# Substitutions in a minibinder against UPF0125 protein ACD_44C00319G0001

The target was the bacterial UPF0125 protein ACD_44C00319G0001.

Target sequence: MEKKIQIEIVYALADKQTLLTLEVSPTSTAKQALEDSGILKIHPEICLDKSPIGIFGKKIKLSDLLKPGDRLEIYRPLQIDPKKARKLRH

Starting binder sequence: SEEEQREEVEYLVGKVEEKIKELVGSPNLDARTIVGFAIAYAMMYVSEAEEMGISPRLIRKMKRELEKLLLKYLGKSPELMRTYKELLKRI

Predicted starting complex, target first:
Amino acid sequence: MEKKIQIEIVYALADKQTLLTLEVSPTSTAKQALEDSGILKIHPEICLDKSPIGIFGKKIKLSDLLKPGDRLEIYRPLQIDPKKARKLRH
Amino acid sequence: SEEEQREEVEYLVGKVEEKIKELVGSPNLDARTIVGFAIAYAMMYVSEAEEMGISPRLIRKMKRELEKLLLKYLGKSPELMRTYKELLKRI
């Protein structure tokens, strides 16, 4: 009934990437696609609460819908010195 | 102080450069991954600087420096440079 769309999901480490292709519902959110893909089992260190995601280098929300041909990118959390960050934040 | 903000910007730019070098030097990433992730990390570090309260003037300088870094590292490869231009059109 509902037409599926094809998307990609990529997660990059220092020396390799994991690139998955899957079909999802047009109403699937980025979160649902990530959970359904198996990427979180392949890379258990990914924490969706802390790992930013994006498409074409632009951040998106886990609740955003996807379009045919999207490549969902999973980034690693920023590495910032907590001491310096605390000095400037308030 | 402006000096403290300038030092923090230099630190954050250094973190972005480190990430770009790691991406470009990775043997098994495709061009779209290298470029997309490089752009994303640059933008995320700018957002972090903004959340720290760094002045708009220093943020603009930071953005210019990051654009220079992207060109410096991505410009070493025709494939990476073509991909960079393509992704910029979509942003």

All structures and binding outcomes were predicted by computation, and none came from measurement.

## 1. Position 26

The modeled complex suggested that valine in place of Ser26 did not change binding relative to the starting design. This loop serine hydrogen-bonded to the backbone of target Ala14, whereas valine rested against target Ala14 and Lys16, and two neighboring hydrogen bonds disappeared. The new packing may have offset those losses. The starting sequence remained the working design.

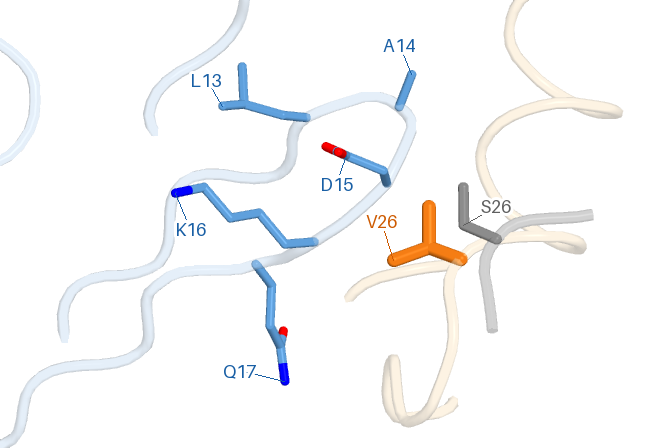
Valine (orange) in place of Ser26 (gray), with target residues Leu13 to Gln17 in blue. Each close-up shows one of several predicted models, with close polar atoms joined by dashes; the description keeps to bonds found in a majority of the models.

## 2. Positions 15 and 52

Tyrosine in place of Lys15, with tryptophan in place of Met52, was predicted to leave binding just as tight. Tryptophan lay against target Ile80, Ala85 and Arg86, where methionine had made only glancing contact, but tyrosine largely gave up lysine's packing on target Gln79. Neither substitution was kept.

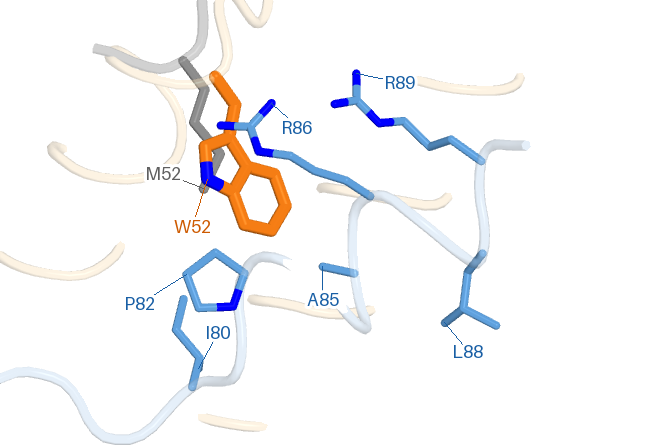
Tryptophan in place of Met52, with target Ile80, Ala85, Arg86 and Leu88.

## 3. Position 19

Glutamate in place of Lys19 likely left complex formation unaffected, according to the model. Reversing this charge in helix 1 turned a like-charge approach to target Arg76 into a salt bridge. The contacts did not explain the absence of a gain, and lysine stayed.

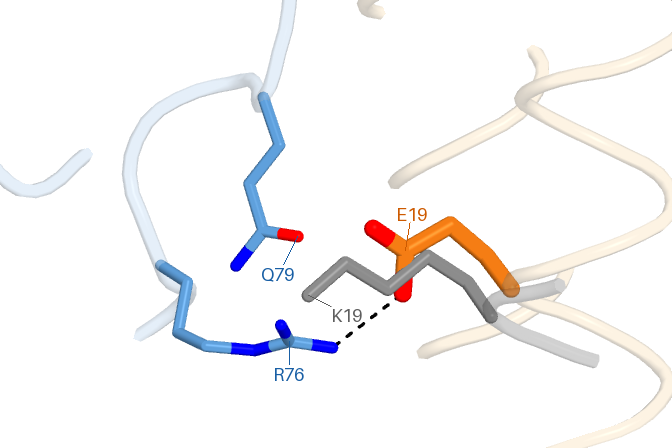
Glutamate in place of Lys19, with target Arg76 and Gln79.

## 4. Position 30

With arginine in place of Asp30, predicted binding was worse. The loop aspartate had formed a salt bridge with target Arg71 and hydrogen-bonded to target Gln17 through both backbone and side chain. Arginine lost these interactions and brought a positive charge near Arg71, which plausibly accounted for the decline.

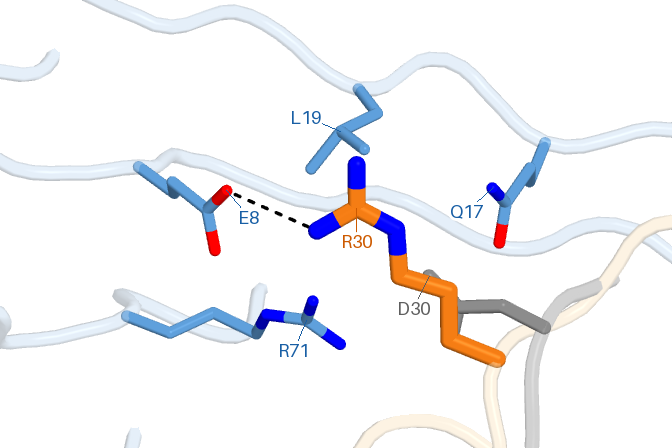
Arginine in place of Asp30, with target Gln17 and Arg71.

## 5. Position 32

The modeled complex suggested that glutamate in place of Arg32 did not alter binding. In helix 2, glutamate formed a salt bridge with target Arg71, where arginine had faced a like charge. However, it also approached the acidic target Glu8 and lost contact with target Phe56, so the effects may have canceled. Arginine was retained.

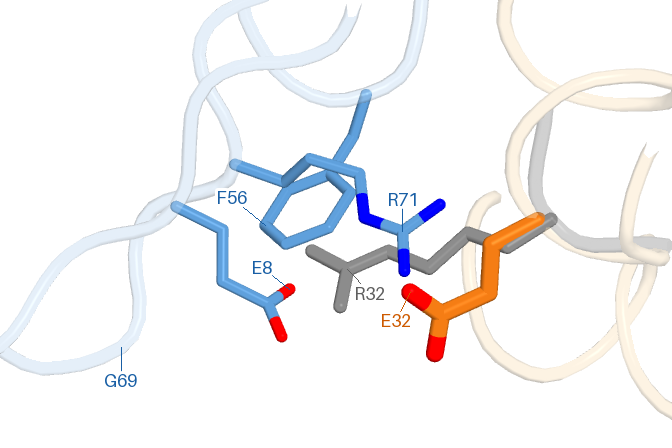
Glutamate in place of Arg32, with target Glu8, Phe56 and Arg71.

## 6. Position 48

Phenylalanine in place of Glu48 probably left the modeled binder holding the target just as tightly. The ring kept this helix 2 position against target Ile80 and also reached target Leu78, while binder Met44 lost contact with target Lys59. The extra hydrophobic contact brought no net benefit, and the mutant was set aside.

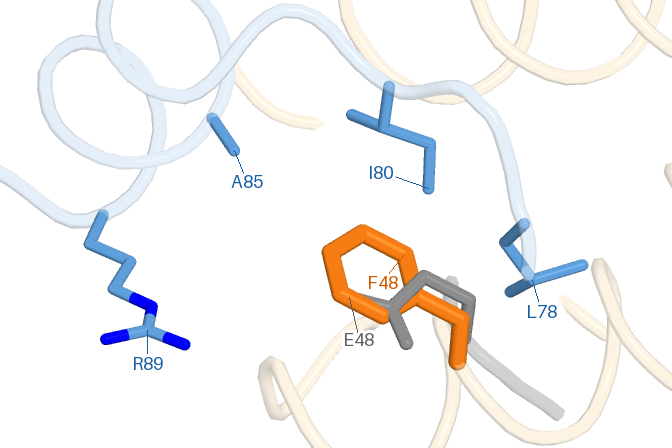
Phenylalanine in place of Glu48, with target Leu78 and Ile80.

## 7. Positions 26 and 52

Arginine in place of Ser26, with phenylalanine in place of Met52, was predicted to disfavor complex formation. Arginine hydrogen-bonded to the backbone of target Leu13 and Ala14, and phenylalanine met target Leu88 and Arg89. Binder Asp30, however, lost both hydrogen bonds to target Gln17. That loss may have outweighed the gains, although neither substitution was tested alone.

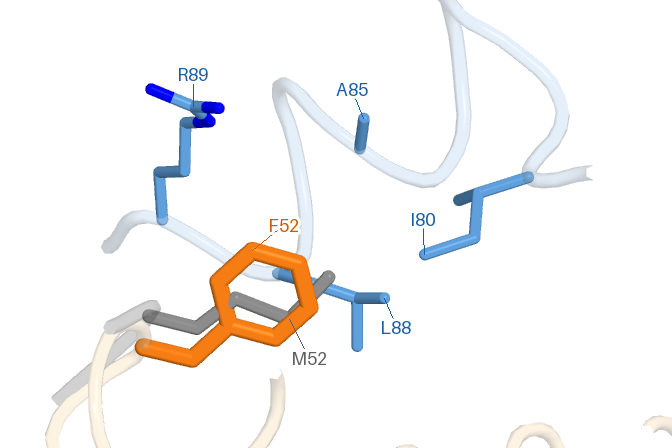
Phenylalanine in place of Met52, with target Ala85, Leu88 and Arg89.

## 8. Position 28

With phenylalanine in place of Asn28, computed binding was unaffected. The loop traded asparagine's hydrogen bond to the backbone of target Asp15 for ring contacts with target Asp15 and Lys16, and binder Ser26 lost its hydrogen bond as well. The exchange appeared roughly even and was not carried forward.

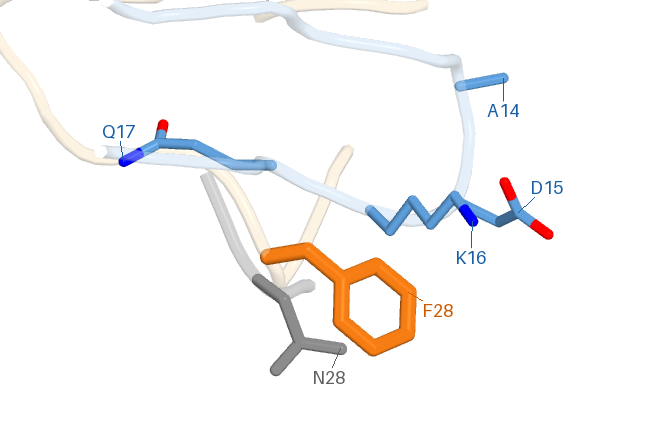
Phenylalanine in place of Asn28, with target Asp15 and Lys16.

## 9. Positions 30 and 37

The modeled complex suggested that serine in place of Asp30, with histidine in place of Phe37, loosened binding. Serine kept only the backbone hydrogen bond to target Gln17. In helix 2, phenylalanine had covered target Val10, Ala12, Glu73, Ile74 and Tyr75, while the smaller, more polar histidine no longer reached Val10 or Ile74. Either substitution could have contributed.

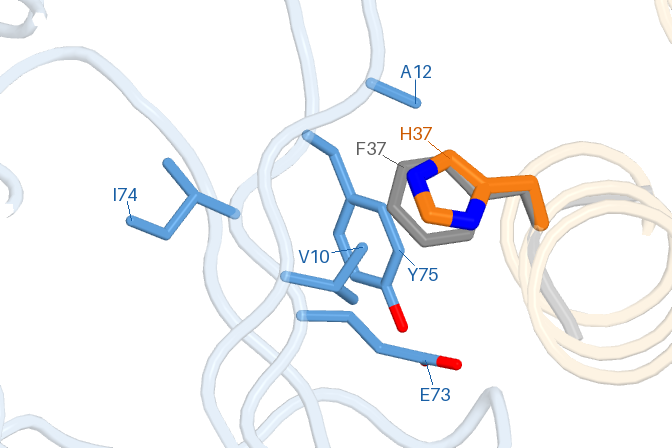
Histidine in place of Phe37, with target Val10, Ala12, Glu73, Ile74 and Tyr75.

## 10. Position 40

Methionine in place of Ala40 was predicted to leave the binder less tightly bound. This helix 2 alanine sat against target Gly57 and Tyr75. Methionine extended to target Lys58 and Lys59, and binder Met44 lost its own contact with Lys59. The longer side chain may have crowded a site where the helix lay close to the target.

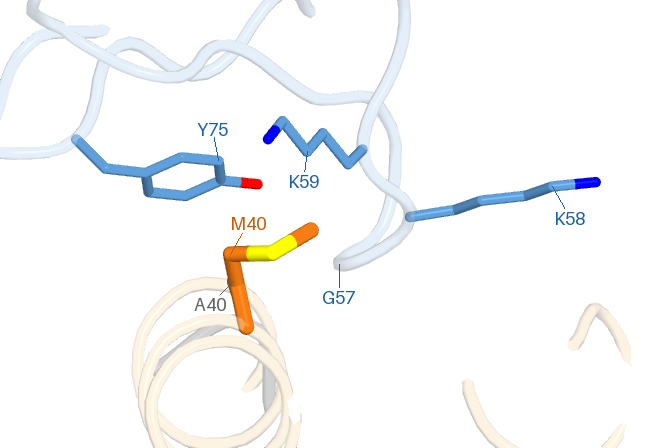
Methionine in place of Ala40, with target Gly57, Lys58, Lys59 and Tyr75.

## 11. Position 30

Serine in place of Asp30, now on its own, likely disfavored formation of the modeled complex. The backbone hydrogen bond to target Gln17 survived, but the side-chain bond and the salt bridge with target Arg71 did not. Binder Thr33 also lost its bond to Arg71. Together with the arginine mutant, this suggested that the carboxylate itself mattered.

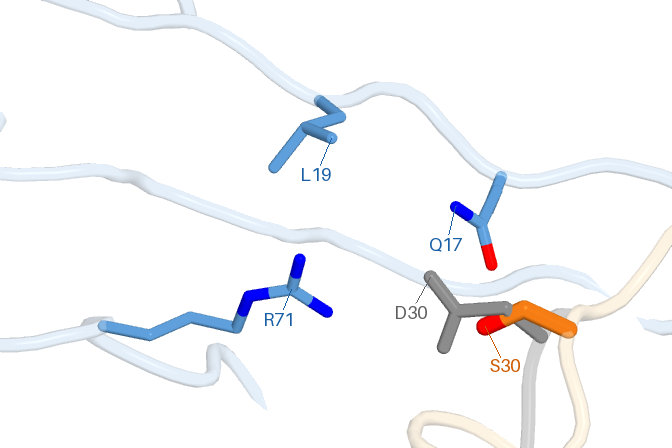
Serine in place of Asp30, with target Gln17, Leu19 and Arg71.

## 12. Positions 8 and 28

With phenylalanine in place of Glu8 and glycine in place of Asn28, predicted binding was better. In helix 1, the ring kept glutamate's contacts with target Lys84 and Leu88 and added target Ile80, a suitable nonpolar partner. Glycine, which allows unusual loop conformations, formed a backbone-to-backbone hydrogen bond with target Asp15. Their contributions could not be separated, and both entered the working design.

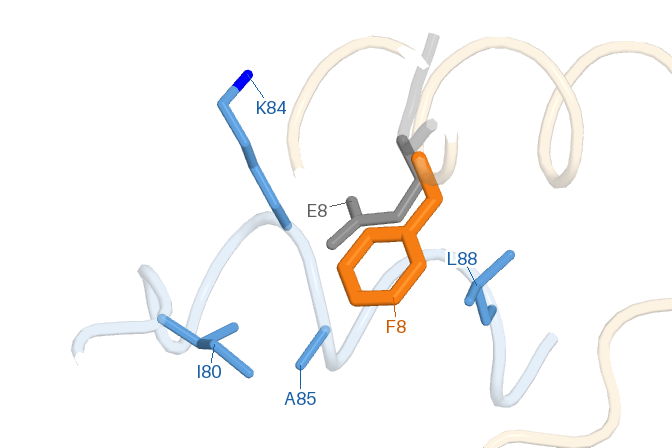
Phenylalanine in place of Glu8, with target Ile80, Lys84 and Leu88.

## 13. Positions 37 and 52

The modeled complex suggested that leucine in place of Phe37, with phenylalanine in place of Met52, greatly loosened binding. Of the patch that Phe37 had covered, leucine reached only target Tyr75, and binder Tyr41 lost contact with that residue. Position 52 shifted from target Ala85 and Leu88 to Ala85 and Arg89. The uncovered patch seemed the likelier cause, although both mutants carrying Phe52 had fared worse.

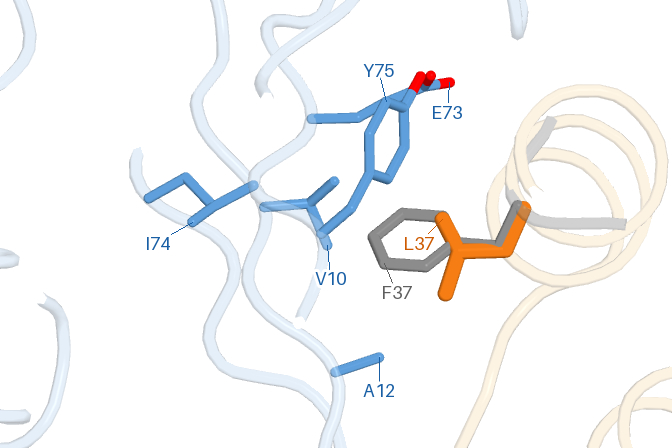
Leucine in place of Phe37, with target Val10, Ala12, Ile74 and Tyr75.

## 14. Position 4

Leucine in place of Glu4 probably left the modeled binder holding the target more tightly. Both side chains, near the start of helix 1, only grazed target Lys87 and Leu88, so the contacts did not explain the gain. Leucine joined the working design.

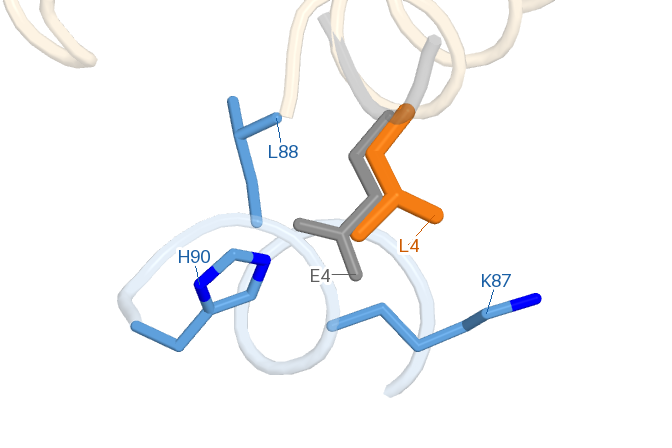
Leucine in place of Glu4, with target Lys87, Leu88 and His90.

## 15. Position 33

Asparagine in place of Thr33 was expected to disfavor complex formation. From helix 2, threonine had hydrogen-bonded to both target Gln17 and Arg71. Asparagine kept the Arg71 bond and touched target Val10 but released Gln17, and the adjacent binder loop lost hydrogen bonds at Ser26 and Asp30. Threonine may have helped to hold this polar network in place.

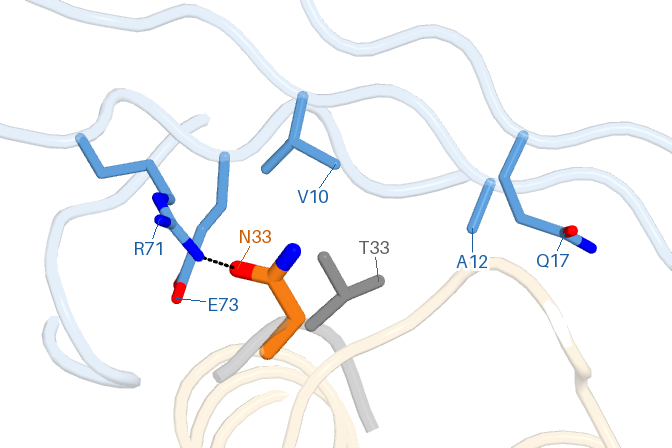
Asparagine in place of Thr33, with target Val10, Gln17 and Arg71.

## 16. Position 91

With glutamine in place of Ile91, predicted binding was better. The C-terminal isoleucine had only brushed target Phe56 and Lys58. Glutamine lay against Lys58 and hydrogen-bonded to the Phe56 backbone, something a hydrocarbon side chain cannot do. This may have anchored the end of the chain, and the substitution was carried forward.

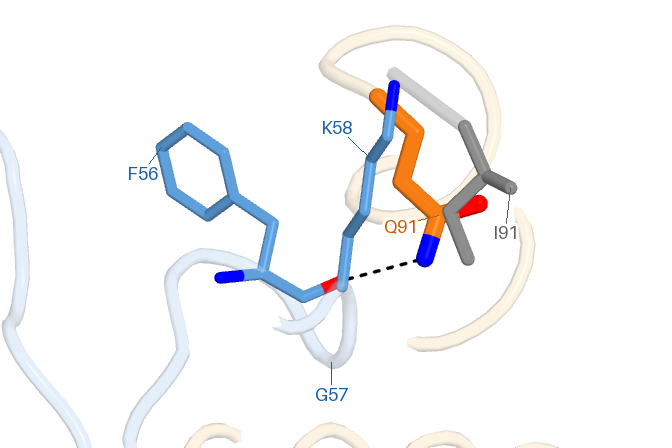
Glutamine in place of Ile91, with target Phe56, Gly57 and Lys58.

## 17. Positions 4 and 27

The modeled complex suggested that valine in place of Leu4, with asparagine in place of Pro27, did not change binding. Leucine by now rested on target Lys87, and valine touched both that residue and target Leu88. The backbone of Asn27 bonded to target Asp15, which proline had scarcely reached, but binder Ser26 lost its bond to target Ala14. Neither substitution was adopted.

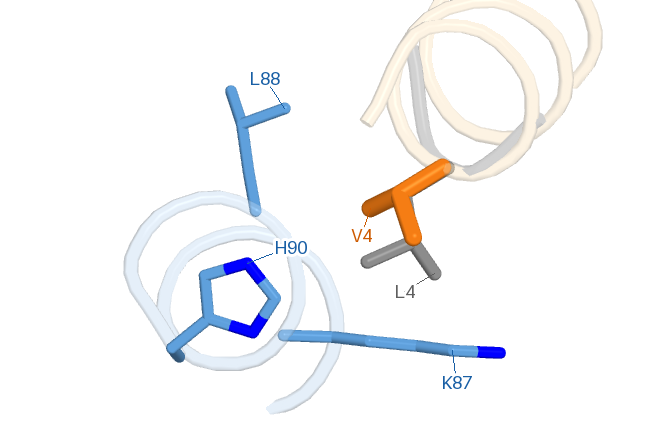
Valine in place of Leu4, with target Lys87 and Leu88.

## 18. Positions 7 and 37

Methionine in place of Glu7, with aspartate in place of Phe37, was predicted to leave binding less tight. Position 7 had little target contact before or after. Aspartate retained packing only on target Tyr75 and put a negative charge near target Glu73, making it the more plausible cause, although its effect was not isolated.

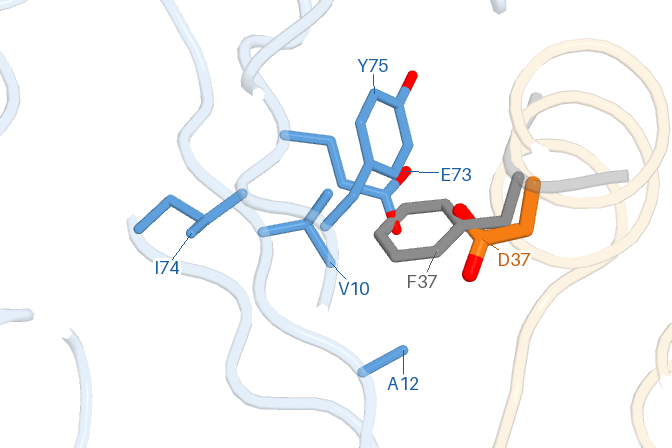
Aspartate in place of Phe37, with target Val10, Glu73 and Tyr75.

## 19. Position 39

Tyrosine in place of Ile39 likely left formation of the modeled complex unaffected. Both side chains reached target Gly57 from helix 2. Binder Arg32 and Thr83 gained contact with target Phe56, perhaps compensating as binder Gln91 lost its hold on target Phe56 and Lys58. Isoleucine stayed.

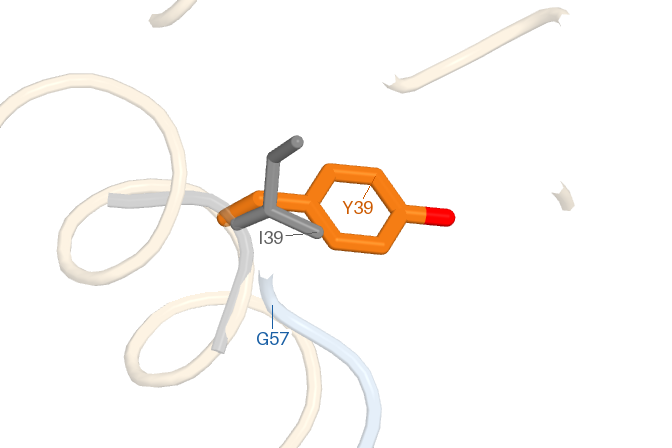
Tyrosine in place of Ile39, with target Gly57.

## Final design and interface preferences

The best design overall was mutant 16, which carried Leu4, Phe8, Gly28 and Gln91 and was predicted to bind far better than the starting sequence.

Final binder sequence: SEELQREFVEYLVGKVEEKIKELVGSPGLDARTIVGFAIAYAMMYVSEAEEMGISPRLIRKMKRELEKLLLKYLGKSPELMRTYKELLKRQ

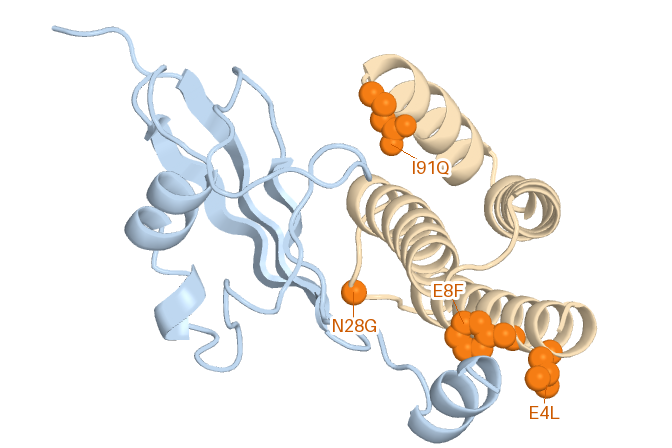
The final complex, with the target in pale blue, the binder in pale orange and the substituted side chains as orange spheres.

The predictions favored an interface built on helix 2 and the preceding loop. They preferred a large nonpolar ring at binder position 37, over target Val10, Ala12 and Glu73 to Tyr75, and a small side chain at position 40. Binder Asp30 and Thr33 supplied the preferred carboxylate and hydroxyl for target Gln17 and Arg71. Binder Tyr41, Met44 and Tyr45 packed around target Leu78 but were never varied.

At the edges, the predictions favored leucine or valine at binder position 4, phenylalanine at 8 together with glycine at 28, and a hydrogen-bonding glutamine at 91. They disfavored removing the carboxylate at 30, asparagine at 33, methionine at 40, and every mutant lacking Phe37, although each of the last carried a second substitution. New salt bridges from positions 19 and 32, and aromatic rings at 39 and 48, brought no predicted gain.